Reshaping a nanobody against a bacterial DUF4325 protein

A glutamine sits in the middle of this site, on a helix where two loops of the starting nanobody meet. It belongs to the target, a bacterial DUF4325 domain-containing protein, and the binder is a 120-residue VHH. The structures here are predictions, and every outcome is inferred from them without any measurement.

Target sequence: MKEIKIIIFEHIGSSAAVSTDDGELLFERVIKALENDVRVILDFNNIELITSTFLNAAIGQLYSKYDSPFLRNHLKVNNLSNEDLNLLKKVVDRAKDYFKDKERMEKNISKVLDDE

Starting nanobody: QVQLQESGGGLVQAGGSLRLSCAASGSIFRINLAGWYRQAPGKQRELVAAISSDGTTDYANSVKGRFTISRDNAANTVYLQMNSLKPEDTAVYYCNVFALTGDGGLGGYWGQGTQVTVSS

Modelled complex:
Amino acid sequence: MKEIKIIIFEHIGSSAAVSTDDGELLFERVIKALENDVRVILDFNNIELITSTFLNAAIGQLYSKYDSPFLRNHLKVNNLSNEDLNLLKKVVDRAKDYFKDKERMEKNISKVLDDE
Amino acid sequence: QVQLQESGGGLVQAGGSLRLSCAASGSIFRINLAGWYRQAPGKQRELVAAISSDGTTDYANSVKGRFTISRDNAANTVYLQMNSLKPEDTAVYYCNVFALTGDGGLGGYWGQGTQVTVSS
Repeated sequence: MKEIKIIIFEHIGSSAAVSTDDGELLFERVIKALENDVRVILDFNNIELITSTFLNAAIGQLYSKYDSPFLRNHLKVNNLSNEDLNLLKKVVDRAKDYFKDKERMEKNISKVLDDE
Repeated sequence: QVQLQESGGGLVQAGGSLRLSCAASGSIFRINLAGWYRQAPGKQRELVAAISSDGTTDYANSVKGRFTISRDNAANTVYLQMNSLKPEDTAVYYCNVFALTGDGGLGGYWGQGTQVTVSS
């Protein structure tokens, strides 16, 4: 599988990953790679501040297009503190919760006959 | 913060057409996924049509070829064109979006619903 490394500091031009606009800029680059079945490594080296605002835009939105197994295999992060990894986990879990609820509603009608 | 307003429902004869609109208000950066759901009395809410931010659509088999979902990103509005309506299409139709707000919130929002009644 092809693989690329995105250095966040270089891509957004700042040590502060805090804005929706910068998150969207990263999201657009990540989507382009994932559409071509390319694994993405996000490198947070030299990033001094990260917010849920940024992570929602950059990473949370990916769950609208890709499921968790795909993203686990195609998206890796490097150089995050434990605090920032916990923040990322919260962002990801919230995005996943929406799609769990949507998936349940879509399956309820088709499963009535099989009782599986 | 985000509010959805459906419109365009009503009473129509079988074979007729209606166009539903769902206008999203509030500070919206991107609607990642939008959909129309419907619920008939005594039944669970079901997906009718969905459209993603790249324009990819998905339809329930019962409406394929008759219904068309579309979106106007500049107006933050989602549409459902319903043609060749049948009595079994009678339901309350709900708009749903998964959206990124300008202040960086990400989540799902539901409208209050609009009634569609198709008479014989």

Numbering runs sequentially along each chain, with no antibody scheme applied. The glutamine is the target's Gln61, contacted by both CDR1 and CDR3. Around it the target presents Glu24 and Lys65, a polar stretch including Thr20, Thr53 and Asn56, and the aromatic pair Tyr98 and Phe99. Each candidate is built from the best design so far, the baseline, and compared with it. All changes are in the binder.

1. Phe98Met replaces a CDR3 ring that rests against the target's Ser64, Tyr98 and Phe99. The modelled interface deteriorates, and the starting design remains the baseline. Methionine keeps both aromatic neighbours but lets go of Ser64, and the nanobody shifts. Binder Asn96 loses its hydrogen bond to target Tyr98, and binder Leu106 comes away from target Gln61. The ring may be helping to set the docking position in this design.

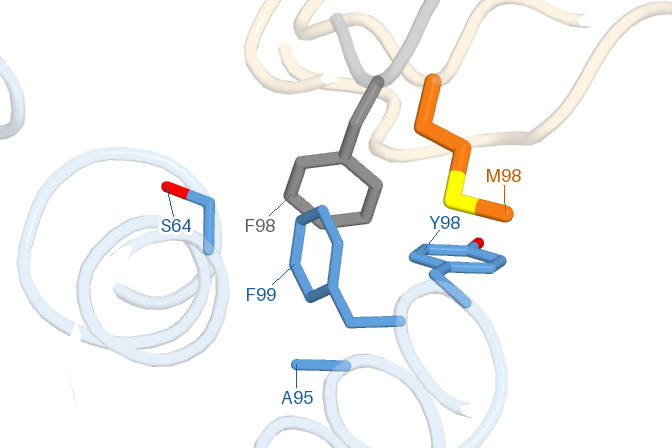
Phe98Met beside target Ser64, Ala95, Tyr98 and Phe99, with the old side chain gray, the new one orange and target residues blue. Throughout, dashed lines are the polar contacts of just the one model drawn; the description keeps to bonds found in a majority of the models.

2. Asn32Thr alters a CDR1 residue that hydrogen bonds to the target's Gln61 and lies against both it and Ser64. Here the modelled interface deteriorates sharply, leaving no dependable placement of the nanobody. Threonine can also form hydrogen bonds, but it is shorter and branches near the backbone, so it probably cannot stand in for the amide.

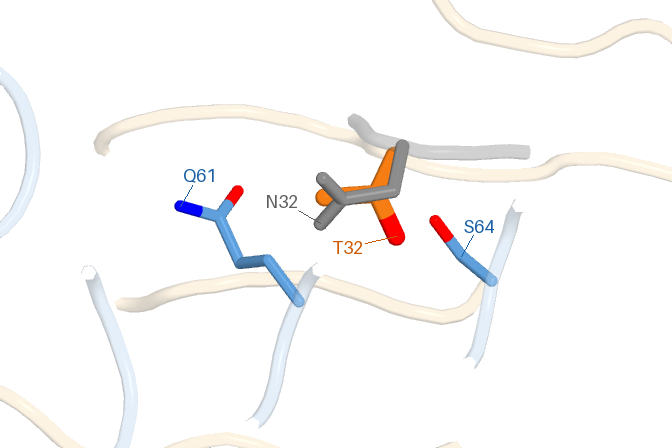
Asn32Thr with target Gln61 and Ser64.

3. Arg30Asn + Phe98Ser + Gly104Lys spans two loops. On the target, the CDR1 arginine forms a salt bridge with Glu24, touches Phe27 and hydrogen bonds to Gln61. In CDR3, the phenylalanine covers target Ser64, Tyr98 and Phe99, and the glycine backbone bonds to target Thr20 and Asn56. The modelled interface deteriorates badly, and the docking becomes uncertain. Losing a charge pair, losing a ring or crowding the loop could each be responsible.

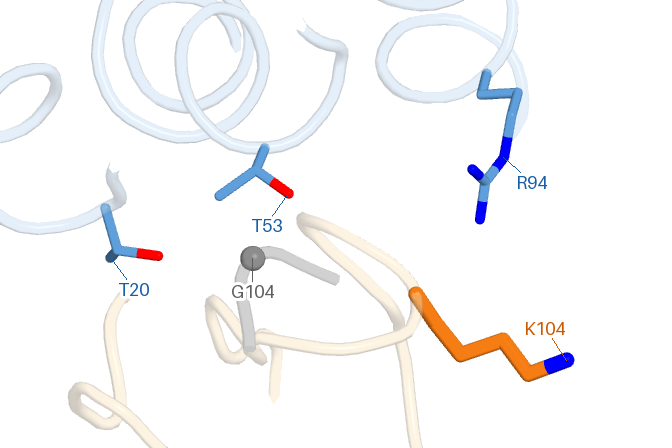
Gly104Lys, superposed on the baseline pose, with target Thr20, Thr53 and Arg94.

4. Leu33Lys puts a charge in CDR1 where leucine leans on the target's Lys102. The modelled interface improves, and this candidate becomes the baseline. The new lysine only grazes target Phe99, while target Lys102 now meets binder Tyr37 and hydrogen bonds to binder Asn96. The benefit may therefore be indirect, with the target's lysine finding more suitable partners once the leucine is gone.

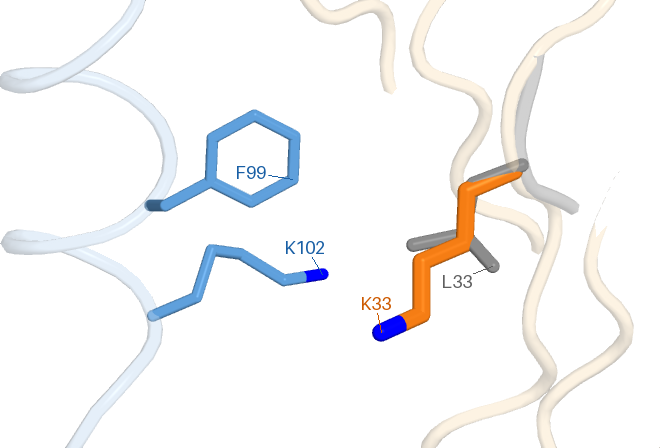
Leu33Lys near target Phe99 and Lys102.

5. Asp54Phe exchanges the CDR2 aspartate, which forms a salt bridge with the target's Lys65, for an aromatic ring. The modelled interface holds about level, so the change is not kept. Phenylalanine settles against target Phe27, Ile31 and Lys65. Hydrophobic contact apparently makes up for the lost charge pair, which is plausible given that lysine has a long aliphatic stem as well as a charged tip.

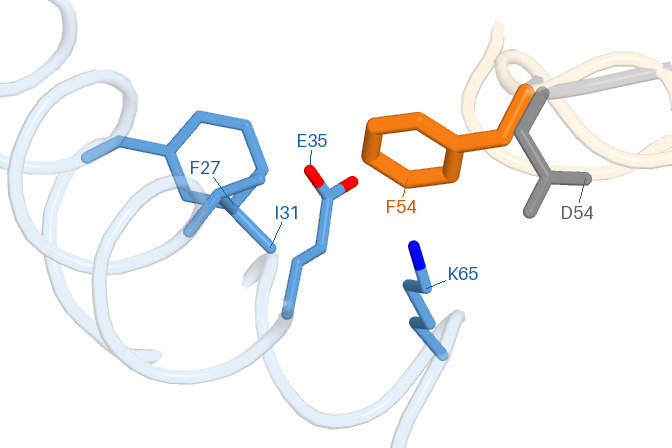
Asp54Phe among target Phe27, Ile31, Glu35 and Lys65.

6. Phe98Val shrinks the CDR3 side chain lying on the target's Ser64, Tyr98 and Phe99. A large deterioration of the modelled interface follows, with no convincing arrangement of the two chains. Valine is hydrophobic but much smaller than the ring, and in these surroundings it probably leaves the target's aromatic pair poorly covered.

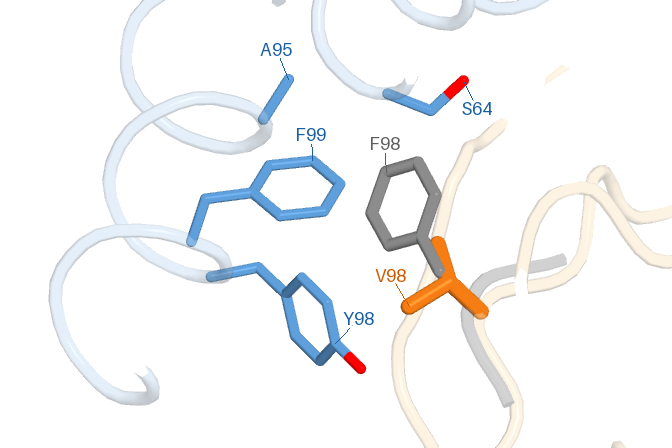
Phe98Val, overlaid on the baseline pose, with target Ser64, Ala95, Tyr98 and Phe99.

7. Phe29Trp + Asn32Leu + Asp103Glu changes a CDR1 ring touching the target's Thr20 and Glu24, the asparagine bonded to target Gln61, and a CDR3 residue whose backbone bonds to target Thr53. The modelled interface deteriorates severely. The complex is too uncertain to read new contacts from. Removing the amide is one plausible cause, but the two enlarged side chains could also contribute.

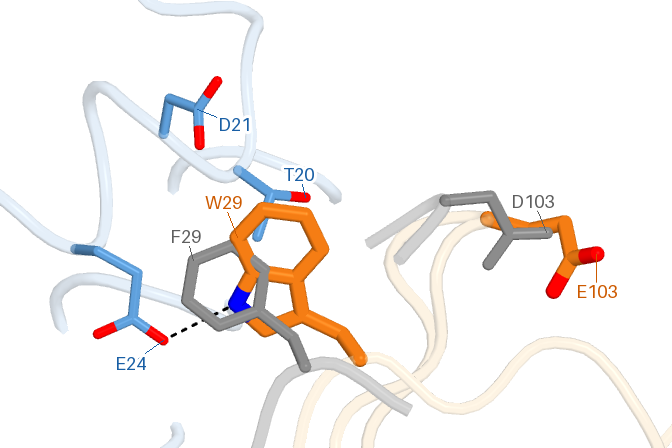
Phe29Trp and Asp103Glu, shown with target Thr20, Asp21 and Glu24.

8. Asp54Phe + Phe98Val + Gly108Met combines two earlier changes with another in CDR3. Beforehand, the aspartate pairs with the target's Lys65, the ring contacts target Ser64, Tyr98 and Phe99, and the glycine just brushes target Tyr98. The modelled interface improves, and all three enter the baseline. In a shifted pose, binder Phe54 lies on target Lys65, binder Val98 touches both target aromatics, and binder Met108 rests on target Tyr98. Binder Asn32 and Lys33 now press on target Phe99, and binder Leu106 reaches target Ala95. The Asn32 contact with target Ser64 disappears, as do those of binder Tyr37 with target Lys102. Methionine may supply the bulk that valine lacks, though it is never tried alone and the credit belongs to the combination.

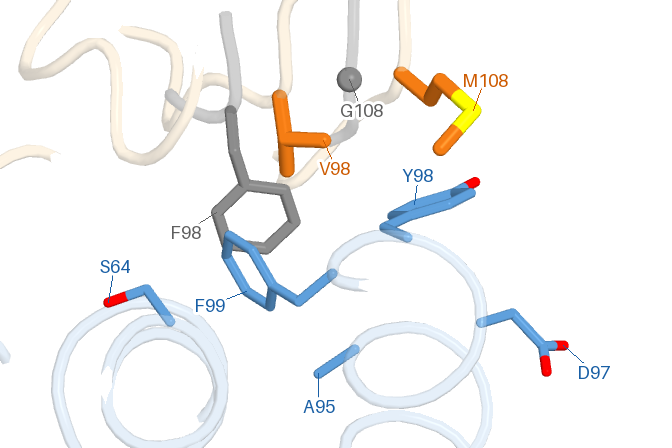
Phe98Val and Gly108Met beside target Ser64, Ala95, Asp97, Tyr98 and Phe99.

9. Leu100Phe enlarges a CDR3 residue nestled among the target's Thr20, Asn56, Ala57 and Gln61. The modelled interface deteriorates steeply, and the nanobody no longer finds a reliable position. The likely difficulty is shape: a rigid, flat ring needs more room than this recess seems to offer.

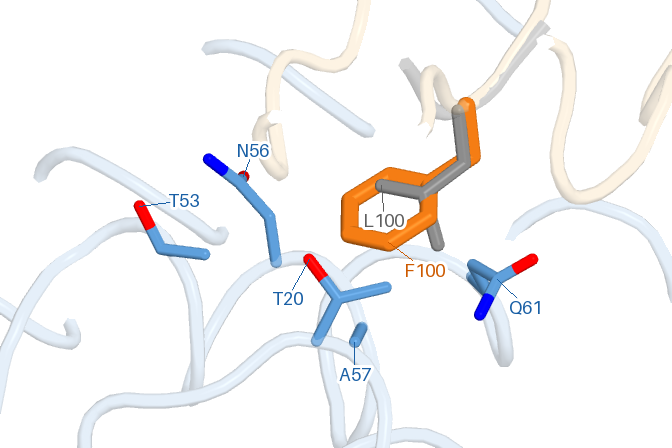
Leu100Phe surrounded by target Thr20, Thr53, Asn56, Ala57 and Gln61.

10. Phe29Ala + Asp103Phe + Met108Phe removes the CDR1 ring from the target's Thr20 and Glu24 and adds two rings to CDR3. There, the aspartate bonds through its backbone to target Thr53 and the methionine touches target Tyr98. Deterioration of the modelled interface is large, with no trustworthy pose. Lost packing in one loop and added bulk in the other cannot be separated here.

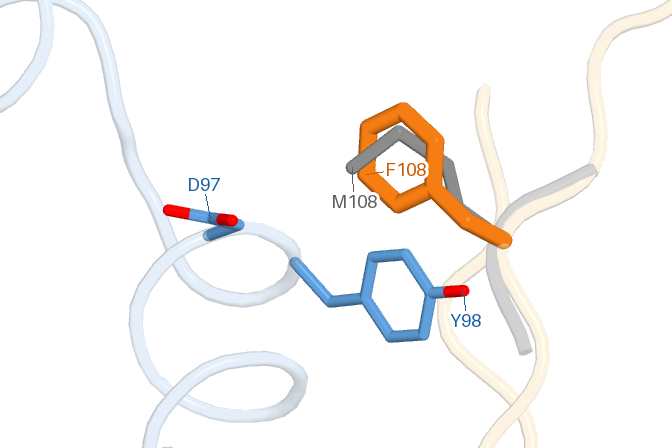
Met108Phe, placed on the baseline pose, with target Asp97 and Tyr98.

11. Leu106Ile moves a methyl branch in a CDR3 side chain that contacts the target's Asn56, Gly60, Ala95 and Phe99. The modelled interface deteriorates greatly, and leucine stays. Isoleucine still touches three of these, but trades target Ala95 for Tyr98, while binder Leu100 loses target Asn56. Branching next to the backbone may disturb how the loop sits, although such modest contact differences do not fully explain the size of the loss.

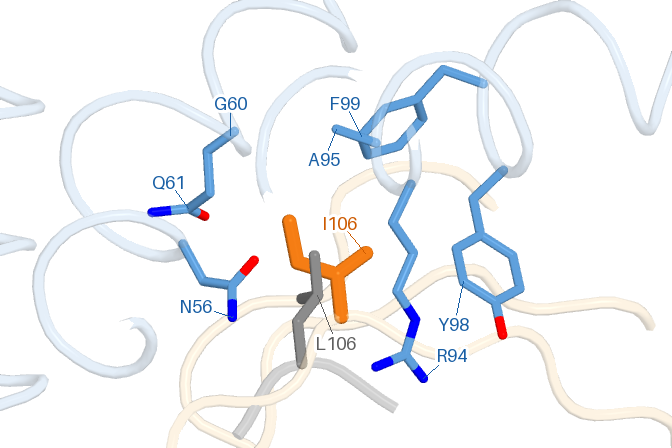
Leu106Ile with target Asn56, Gly60, Gln61, Ala95, Tyr98 and Phe99.

12. Arg30Ser shortens the CDR1 residue that links the target's Glu24, by a salt bridge, and Gln61, by a hydrogen bond. With this change the modelled interface deteriorates heavily, and no clear docking emerges. Serine has neither the charge nor the reach to serve both partners. Asparagine, tried here in candidate 3, is also short and neutral, so the same explanation could apply.

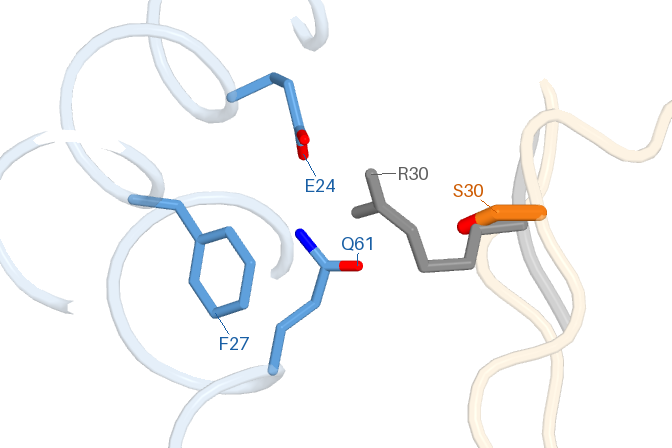
Arg30Ser, superposed on the baseline pose, with target Glu24, Phe27 and Gln61.

13. Gly102Val adds a side chain to a CDR3 position that now makes only glancing contact with the target's Thr20. The modelled interface improves, and valine joins the baseline. Its backbone hydrogen bonds to Thr20, recovering an interaction that glycine makes in the starting design. The side chain has no evident target partner, so it may help by limiting the loop's flexibility and holding the backbone in position.

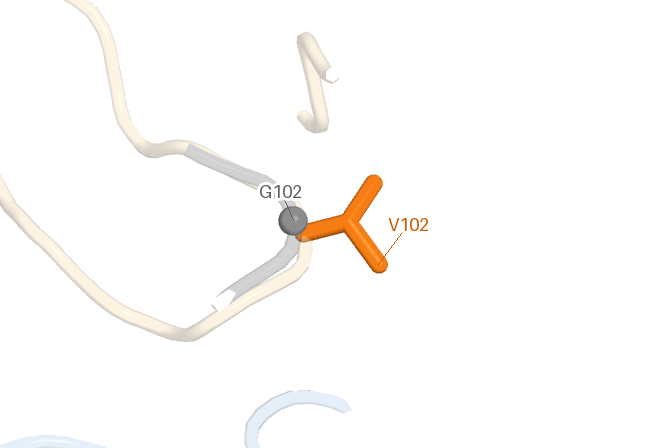
Gly102Val, with no target residue near enough to be drawn.

14. Phe54Thr + Leu100Phe + Asp103Glu affects the CDR2 ring, now on the target's Ile31 and Lys65, and two CDR3 residues. The leucine sits among target Thr20, Asn56, Ala57 and Gln61, and the aspartate backbone bonds to target Thr53. The modelled interface deteriorates drastically and the pose is unresolved. Leu100Phe does this alone in candidate 9, so little can be concluded about its companions.

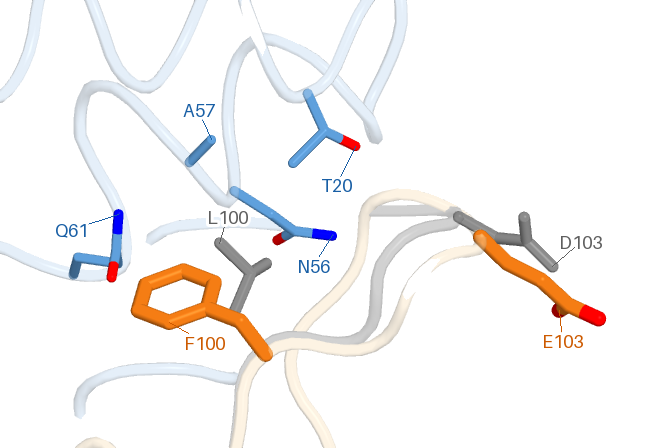
Leu100Phe and Asp103Glu, overlaid on the baseline pose, with target Thr20, Asn56, Ala57 and Gln61.

15. Asn32Leu puts a similarly sized nonpolar side chain in place of the CDR1 amide, which bonds to the target's Gln61 and touches Phe99. The modelled interface deteriorates, so asparagine is retained. Leucine contacts target Gln61, Ser64 and Phe99, but the hydrogen bond is gone, and binder Leu106 slips off target Gly60 and Phe99. Taken with the threonine result, this suggests that the position needs both the length and the polarity of asparagine.

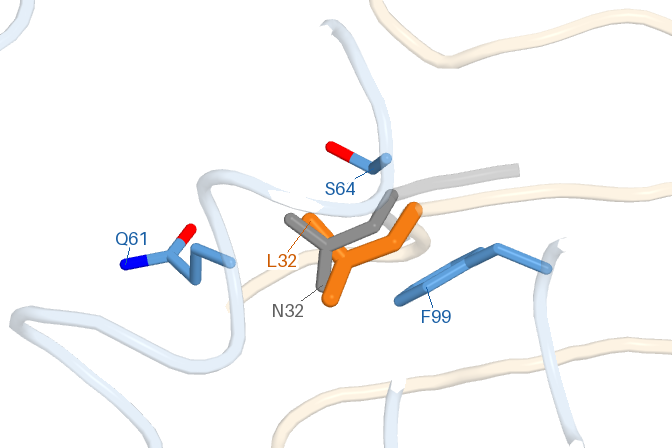
Asn32Leu against target Gln61, Ser64 and Phe99.

16. Leu100Tyr offers a ring with a hydroxyl to the recess where this CDR3 leucine meets the target's Thr20, Asn56, Ala57 and Gln61. The modelled interface deteriorates sharply, without a credible pose. Polar neighbours might be expected to welcome the hydroxyl, but tyrosine fares like phenylalanine, pointing again to ring size and shape.

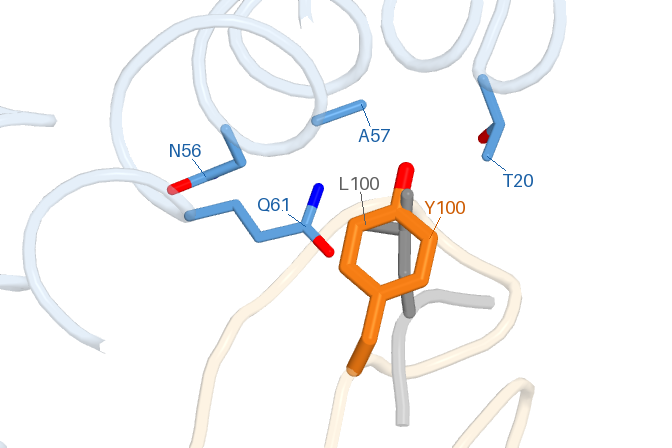
Leu100Tyr with target Thr20, Asn56, Ala57 and Gln61.

The best design is candidate 13, carrying Leu33Lys + Asp54Phe + Phe98Val + Gly102Val + Gly108Met. Its interface is confidently predicted and greatly improved over the starting model.

Final nanobody: QVQLQESGGGLVQAGGSLRLSCAASGSIFRINKAGWYRQAPGKQRELVAAISSFGTTDYANSVKGRFTISRDNAANTVYLQMNSLKPEDTAVYYCNVVALTVDGGLGMYWGQGTQVTVSS

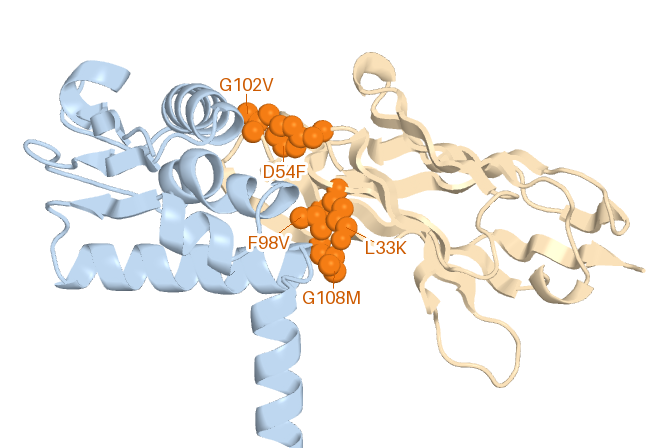
The final complex, with the target pale blue, the binder pale orange and the side chains that differ from the start as orange spheres.

The predictions favor a binder that meets the target's Gln61 with polar side chains from CDR1: Arg30, which also pairs with target Glu24, and Asn32. In CDR3 they favor leucine at 100, in the recess by target Ala57, and at 106, between target Gly60 and the aromatic pair. Binder residues 102 to 104 offer backbone hydrogen bonds to target Thr20, Thr53 and Asn56, with valine preferred to glycine at 102. Binder Phe29, Asp103 and Gly104 are changed only in combinations, so their individual requirements remain open.

The target's Tyr98 and Phe99 appear to want hydrophobic cover, supplied in the final design by binder Val98, Leu106 and Met108, with Lys33 alongside. Binder position 54 accommodates either an acid or a ring against target Lys65. The predictions argue against a short neutral residue at binder position 30, threonine or leucine at 32, aromatic rings at 100, isoleucine at 106, and replacing the ring at 98 without accompanying changes.